# Minibinder interface with an ArsR-type helix-turn-helix protein

The target is an HTH arsR-type domain-containing protein, from a family best known for regulating transcription. The site is a largely helical surface on which hydrophobic side chains lie between charged ones. All structures and binding outcomes described here come from computation, not from measurement.

Target sequence: MVQYSALDATFAALADPTRRGILRRLGEGACSISDLAELFEMTLTGIKKHVGLLEDAGMVVTEKRGRVRYCMLGTNSLEREVAWIRDYQLSLEGRLNRLDEFLNRTEGTS

Starting binder sequence: SEEEKDRIFDKYLKKLYKMADDPNATISDLLKVRKEIKEKLKGDPIYLLLAMVLFKVAKKIISQ

Folding the sequences together gives this model.
């Protein structure tokens, strides 16, 4: 029986501005651990610690592609939220208008 | 502005954390918090991270 709170891990992961910055960068696409270390001016050990906390919280997954370990946003539990976030900058109001039109059409047929 | 947004983020993250363990917290309380977050951080995608946390807190409240 799992007795720890997955919510506690989420709060801990998001409490750090550096980890929020990493998530913001990964929202733009996958990034190698080495590139993240350079971007955030940290050691490989420091970045791995941050990525590990994010991975434990289910917000990030890592994948080895050849000799390089890549880091990307977790997709299984957050796929719709990630897609919504990714589209936010492009057409959020357009999507809301289409949703409103759908709901109004459904309600109007009653 | 980034420092102010981080302070707002931390404030609401802490508030949501307290609500997650508050037996008196309701979904209505969460919706009010969501409106505050959206207003104070509008135009910044970082609010979406708080919306995700809020969704997780809502699921916990419903399961109680």

The binder has 64 residues in three helices. At the start, helix 1 lies against target Asp8, Phe11, Leu14, Ala15 and Arg20, while the contacts of helix 3 include target Leu7, Thr10, Met59 and Leu78. Each mutant is made from the incumbent, the best design so far, and compared with it. Target residues are labelled as such, and all others are the binder's.

## The helix 1 face and the length of helix 3

The first mutant has tyrosine in place of Leu16, a helix 1 residue resting against target Phe11. The swap is predicted to weaken binding, and no reliable pose emerges. A larger, more rigid ring may not fit where leucine meets the target's phenylalanine.

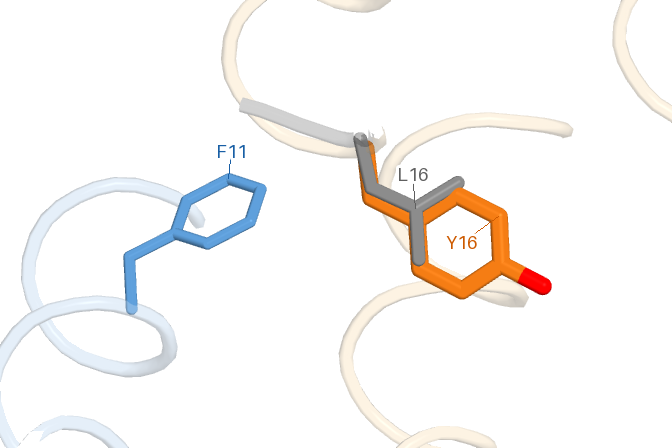
Tyrosine in place of Leu16 beside target Phe11, with the old side chain gray, the new one orange and the target blue. These views use one predicted model apiece and draw its polar contacts as dashes; the discussion ignores those that don't recur across predictions.

Also in helix 1, lysine goes in place of Phe9, whose ring contacts target Leu14 and Arg20. This mutant is expected to be a weaker binder, and its placement is uncertain. Losing the ring while bringing a positive charge near an arginine is a plausible cause.

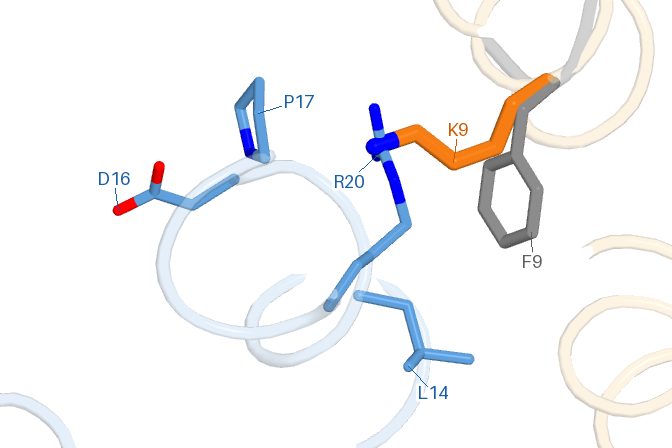
Lysine in place of Phe9, overlaid on the incumbent's pose with target Leu14, Asp16, Pro17 and Arg20.

In helix 3, glutamine is tried in place of Lys56, which lies along target Leu7 and Thr10. Predicted binding is about the same, and lysine stays. Glutamine keeps the contact with target Leu7 but not Thr10, suggesting that the positive charge contributes little in this design.

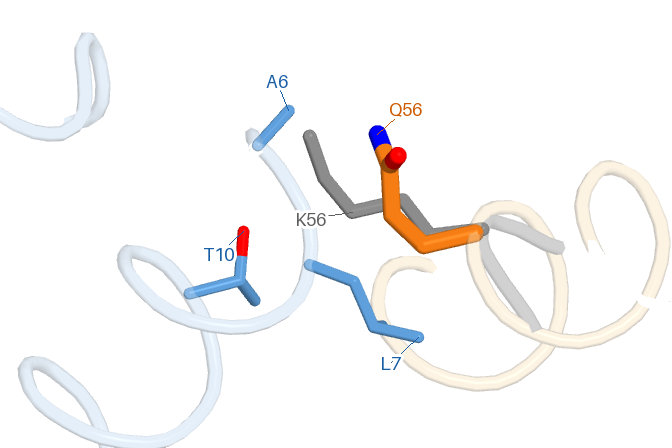
Glutamine in place of Lys56, near target Ala6, Leu7 and Thr10.

A double mutant puts tryptophan in place of Phe9, against target Leu14 and Arg20, and tyrosine in place of Leu48, a helix 3 residue that grazes target Ile85. It is predicted to bind worse and has no dependable pose. Both swaps add bulk, so crowding at either position could be responsible.

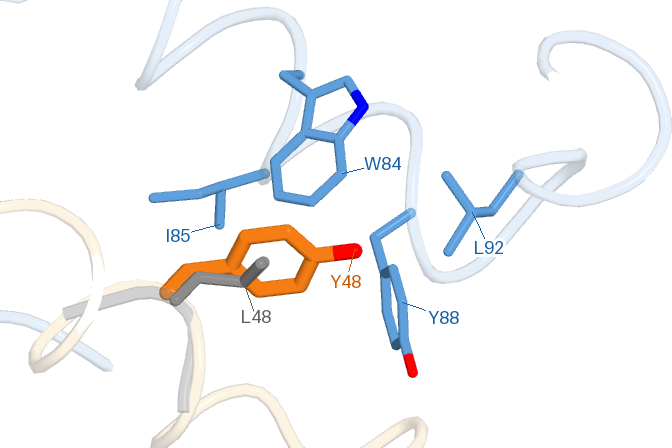
Tyrosine in place of Leu48, overlaid on the incumbent's pose with target Trp84, Ile85, Tyr88 and Leu92.

Further along helix 3, valine goes in place of Phe55, which only brushes target Glu81. The swap is predicted to strengthen binding, and this mutant becomes the incumbent. The binder shifts, settling Val55 against target Glu81 and Ile85. Helix 2 also engages, with Ile27 meeting target Tyr88 and Gln89, and Arg34 meeting target Val82. The bulky ring may have been holding this side of the binder away from the target.

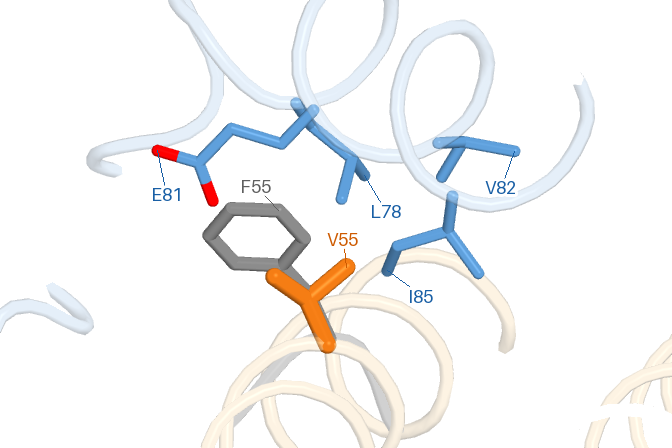
Valine in place of Phe55, among target Leu78, Glu81, Val82 and Ile85.

## The hydrophobic center and its charged borders

The next mutant combines valine in place of Leu13, which sits against target Phe11 and Leu14, with tyrosine in place of Lys59, which forms a salt bridge with target Glu81. Together they are predicted to weaken binding greatly, leaving no trustworthy pose. Valine has less reach and favors helices less than leucine, and tyrosine cannot form the salt bridge. Either loss could matter.

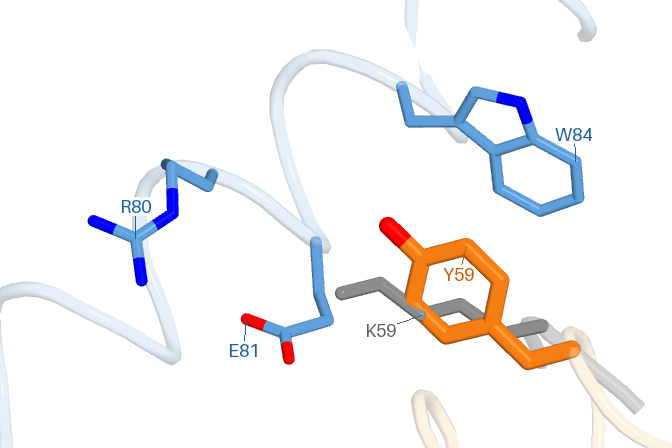
Tyrosine in place of Lys59, beside target Arg80, Glu81 and Trp84.

Histidine in place of Ser28, a helix 2 residue just within reach of target Gln89, is paired with glutamate in place of Ile46, which leans on target Arg24 from helix 3. The mutant is expected to be a much weaker binder and cannot be placed with confidence. Although an acid near arginine looks attractive, position 46 may need a nonpolar side chain. The larger histidine could also be at fault.

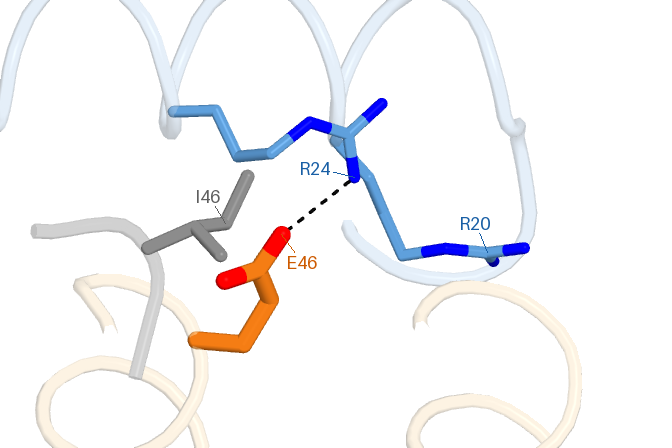
Glutamate in place of Ile46, near target Arg20 and Arg24.

Glutamine is tried in place of Phe9, which in the incumbent's pose lies against target Arg20. This mutant is predicted to bind far worse, with no clear pose. Glutamine is uncharged, so loss of the phenyl ring is a likelier common explanation for the lysine and glutamine results than repulsion alone.

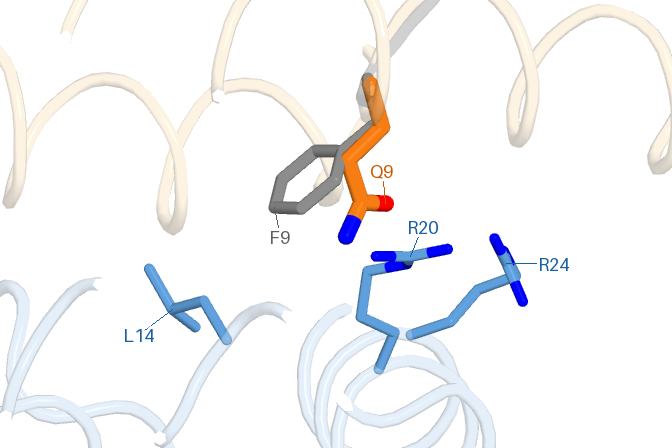
Glutamine in place of Phe9, overlaid on the incumbent's pose with target Leu14, Arg20 and Arg24.

Another pair puts glycine in place of Ser28, at the fringe of target Gln89, and valine in place of Leu49, a helix 3 residue contacting target Leu23 and Leu73. The pair is predicted to strengthen binding greatly, and both swaps are carried forward. Gly28 still only skims target Gln89, while Val49 sits against target Leu14 and Leu23.

Elsewhere, Ile46 gains target Leu23, Lys56 gains target Met59, Leu48 trades target Leu78 for target Leu73, and Ile27 loses target Gln89. The compact valine may let helix 3 seat more snugly, but its share cannot be separated from the glycine's.

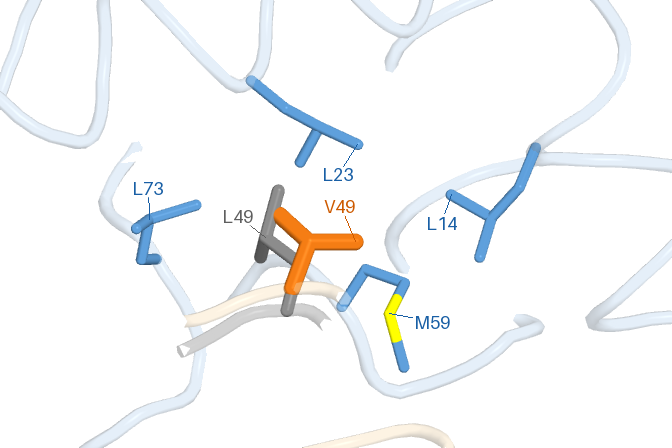
Valine in place of Leu49, among target Leu14, Leu23, Met59 and Leu73.

On this incumbent, tyrosine goes in place of Phe9, still resting on target Arg20. The swap is predicted to weaken binding sharply, and the pose becomes uncertain. Only a hydroxyl is added, so an aromatic ring alone seems insufficient. There may be no room or hydrogen-bond partner for a polar tip.

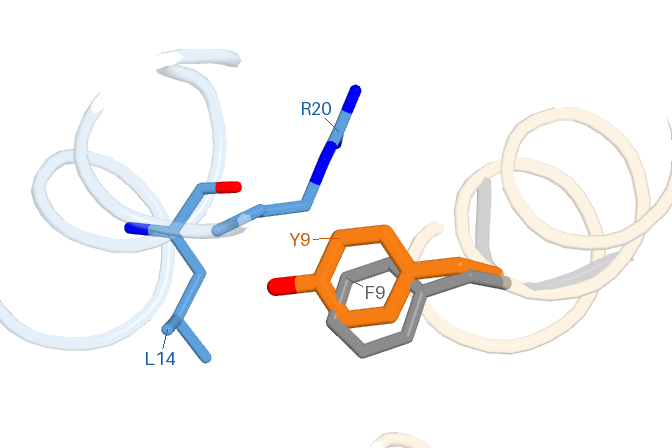
Tyrosine in place of Phe9, overlaid on the incumbent's pose with target Leu14 and Arg20.

Aspartate in place of Ile46 alters a side chain that now touches target Leu23 and Arg24. The result is expected to be a far weaker binder, without a reliable pose. This single swap supports the idea that position 46 needs hydrocarbon to cover the target's leucine and the nonpolar stem of its arginine.

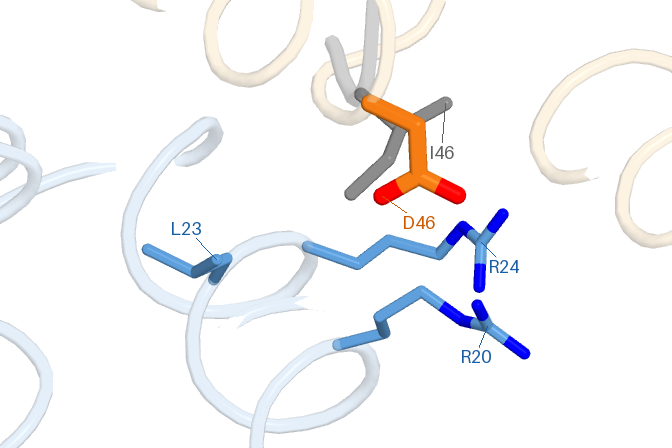
Aspartate in place of Ile46, overlaid on the incumbent's pose with target Arg20, Leu23 and Arg24.

In helix 1, serine goes in place of Ala20, which makes glancing contact with target Leu7. Predicted binding is essentially unchanged, so alanine is kept. Serine lightly touches target Leu7 and Phe11, and Leu48 regains target Leu78. The position is probably too peripheral for so small a change to matter.

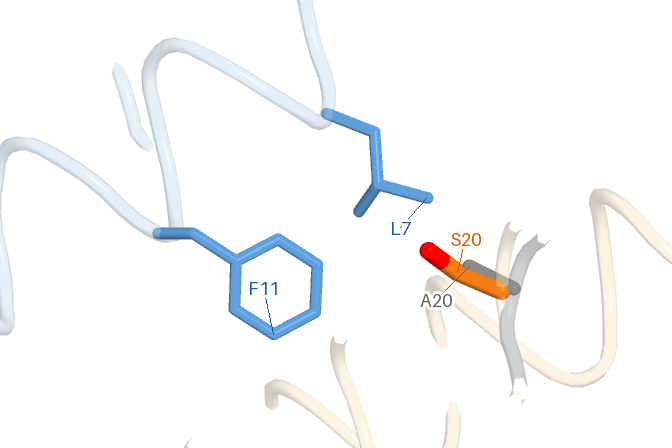
Serine in place of Ala20, near target Leu7 and Phe11.

Glycine is tried in place of Val49, which nestles against target Leu14 and Leu23. The mutant is predicted to bind much worse, and no convincing pose is found. Removing the side chain probably leaves a gap in the hydrophobic center, and glycine may also loosen helix 3.

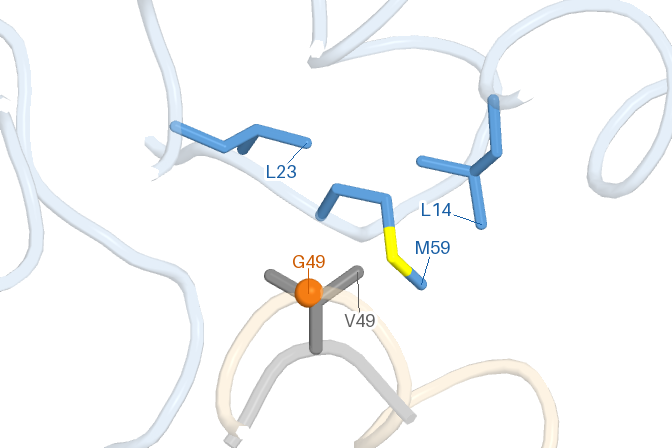
Glycine in place of Val49, overlaid on the incumbent's pose with target Leu14, Leu23 and Met59.

Methionine in place of Val49 changes the same contact with target Leu14 and Leu23. This swap is predicted to weaken binding. Methionine keeps both partners and extends to target Met59 and Leu73, while Phe9 gains target Leu14 and Tyr17 gains a hydrogen bond to target Asp8. However, Ile46, Leu48 and Val57 lose target Leu23, Leu73 and Leu7, respectively. The longer side chain seems to make its contacts at the expense of its helix 3 neighbors.

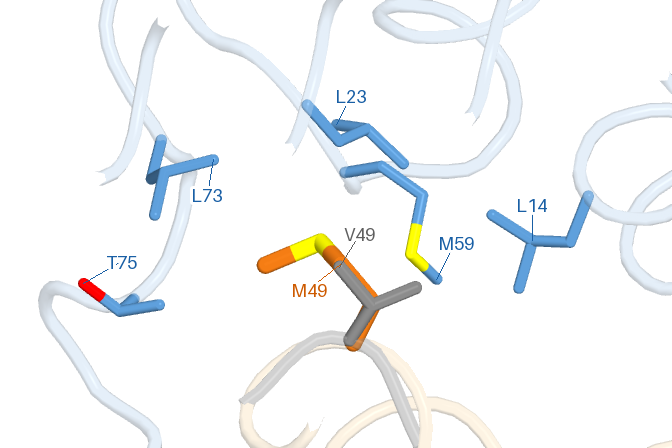
Methionine in place of Val49, among target Leu14, Leu23, Met59, Leu73 and Thr75.

## The arginine edge

Leucine goes in place of Ile46, next to target Leu23 and Arg24. The mutant is predicted to bind better and takes over as the incumbent. Leu46 lies against target Arg20 and Arg24, Pro45 also reaches target Arg24, and Tyr17 hydrogen-bonds to target Asp8. Meanwhile, Leu48 loses target Thr75 and Val57 loses target Leu7. Moving the branch one carbon outward may fit the arginine stems better while keeping the position nonpolar.

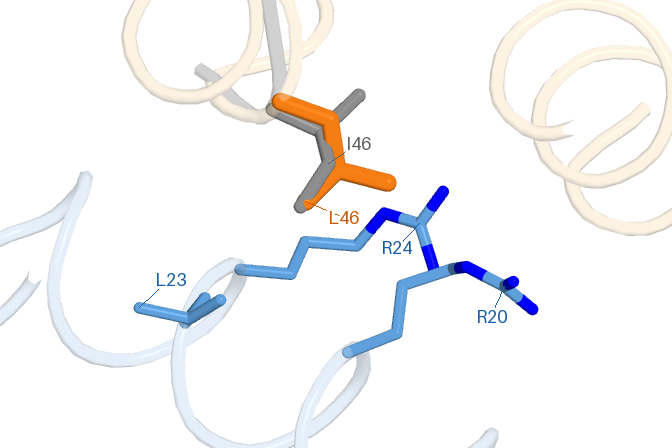
Leucine in place of Ile46, beside target Arg20, Leu23 and Arg24.

Glutamine is tried in place of Asp6, a helix 1 residue in a salt bridge with target Arg24. This is expected to give a much weaker binder, and its pose is unresolved. A neutral amide can hydrogen-bond but cannot balance the arginine's charge, which probably helps anchor this edge.

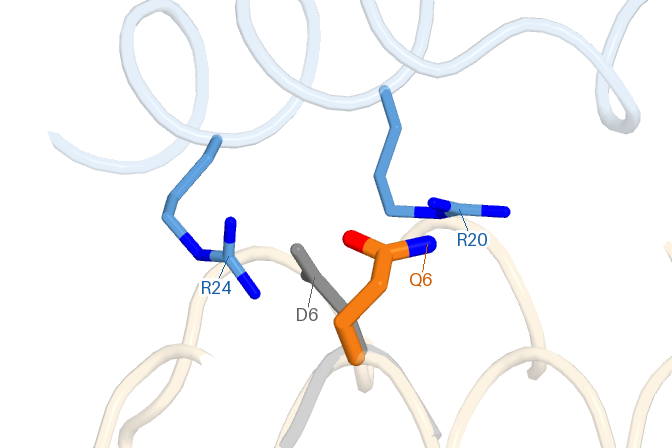
Glutamine in place of Asp6, overlaid on the incumbent's pose with target Arg20 and Arg24.

## The helix 2 flank and the helix 3 face

In helix 2, leucine in place of Ile27 accompanies glutamine in place of Arg34. Ile27 contacts target Tyr88 and Gln89, while Arg34 rests on target Val82, near the like charge of target Arg86. The mutant is predicted to bind worse. Leu27 keeps only target Tyr88, and Gln34 merely grazes target Arg86. Leu31 gains target Ile85 and Leu48 gains target Leu78, but Ile62 loses target Tyr88. Lost packing from either swap may outweigh any relief of charge repulsion.

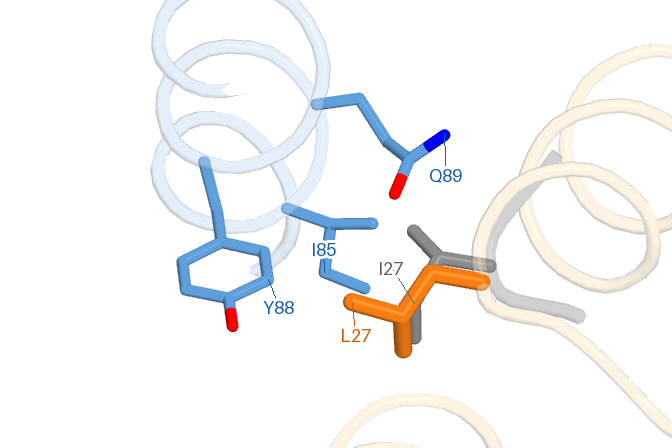
Leucine in place of Ile27, near target Ile85, Tyr88 and Gln89.

In helix 3, glutamine in place of Met52 is combined with tyrosine in place of Lys56. Met52 spans target Met59, Gly74, Thr75 and Leu78. Lys56 runs along target Leu7, Thr10 and Met59 and hydrogen-bonds to the backbone of target Ala57. These swaps are predicted to weaken binding substantially.

Gln52 retains only target Met59 and Leu78, and Tyr56 only target Leu7 and Thr10. Phe9 gains target Leu14, but Glu2 loses its salt bridge to target Arg24, Leu48 loses target Leu73, and Val53 loses target Met59. An amide in a nonpolar patch and the missing backbone hydrogen bond are both plausible causes.

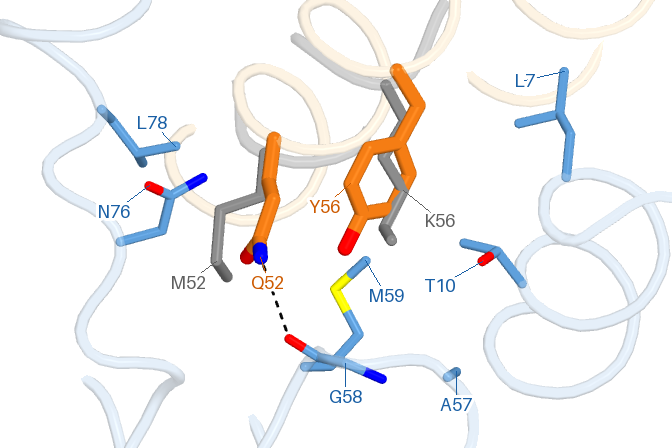
Glutamine in place of Met52 and tyrosine in place of Lys56, with target Leu7, Thr10, Ala57, Met59 and Leu78.

At opposite ends of helix 3, isoleucine goes in place of Leu46, against target Arg20 and Arg24, and leucine in place of Ile62, against target Trp84 and Tyr88. The mutant is expected to be a weaker binder, so neither swap is kept. Leu62 holds the same partners, whereas Ile46 returns to target Leu23 and Arg24. Pro45 loses target Arg24, and Leu48 regains target Thr75. Undoing the earlier swap at position 46 probably contributes, though an effect at position 62 cannot be excluded.

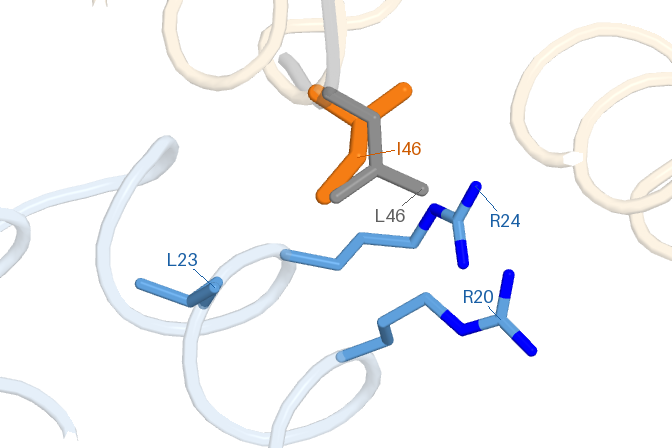
Isoleucine in place of Leu46, beside target Arg20, Leu23 and Arg24.

## The whole interface

The best design overall carries glycine in place of Ser28, leucine in place of Ile46, valine in place of Leu49 and valine in place of Phe55. It is predicted to bind far better than the start, and its interface is modelled with confidence.

Final binder sequence: SEEEKDRIFDKYLKKLYKMADDPNATIGDLLKVRKEIKEKLKGDPLYLVLAMVLVKVAKKIISQ

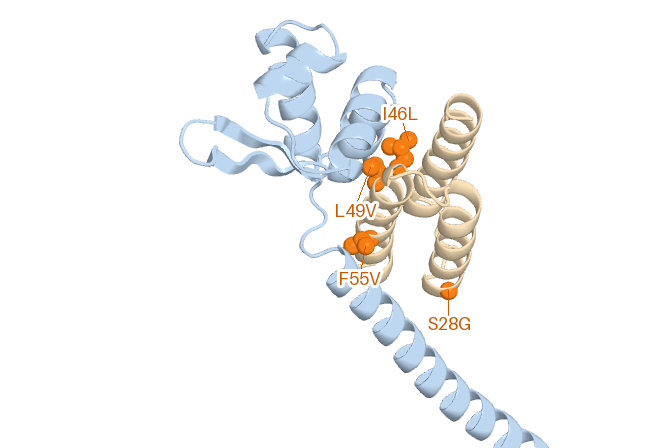
The final complex, with the target pale blue, the binder pale orange and the side chains that differ from the start as orange spheres.

The predictions favor nonpolar side chains of well-matched size along helix 3: leucine at 46 against target Arg20 and Arg24, valine at 49 against target Leu14 and Leu23, and valine at 55 against target Glu81 and Ile85. In helix 1, they favor phenylalanine at 9, leucine at 16 and an acid at 6. Glu2, Asp10 and Asp44 add modelled salt bridges to the same target arginines.

Support for Leu13, Ile27, Gly28, Arg34, Met52 and Lys59 is less direct, because each is changed only in a double mutant. In the final model, Leu13 and Met52 cover the hydrophobic center, Ile27 and Arg34 line the flank, the Gly28 backbone hydrogen-bonds to target Gln89, and Lys59 pairs with target Glu81.

The predictions disfavor polar groups at 9, an acid at 46, a neutral amide at 6, bulky rings at 16 and 55, and either a missing or a long side chain at 49. Overall, they favor a snug hydrophobic center bordered by complementary charges, with the target's arginines offered nonpolar packing as well as acids.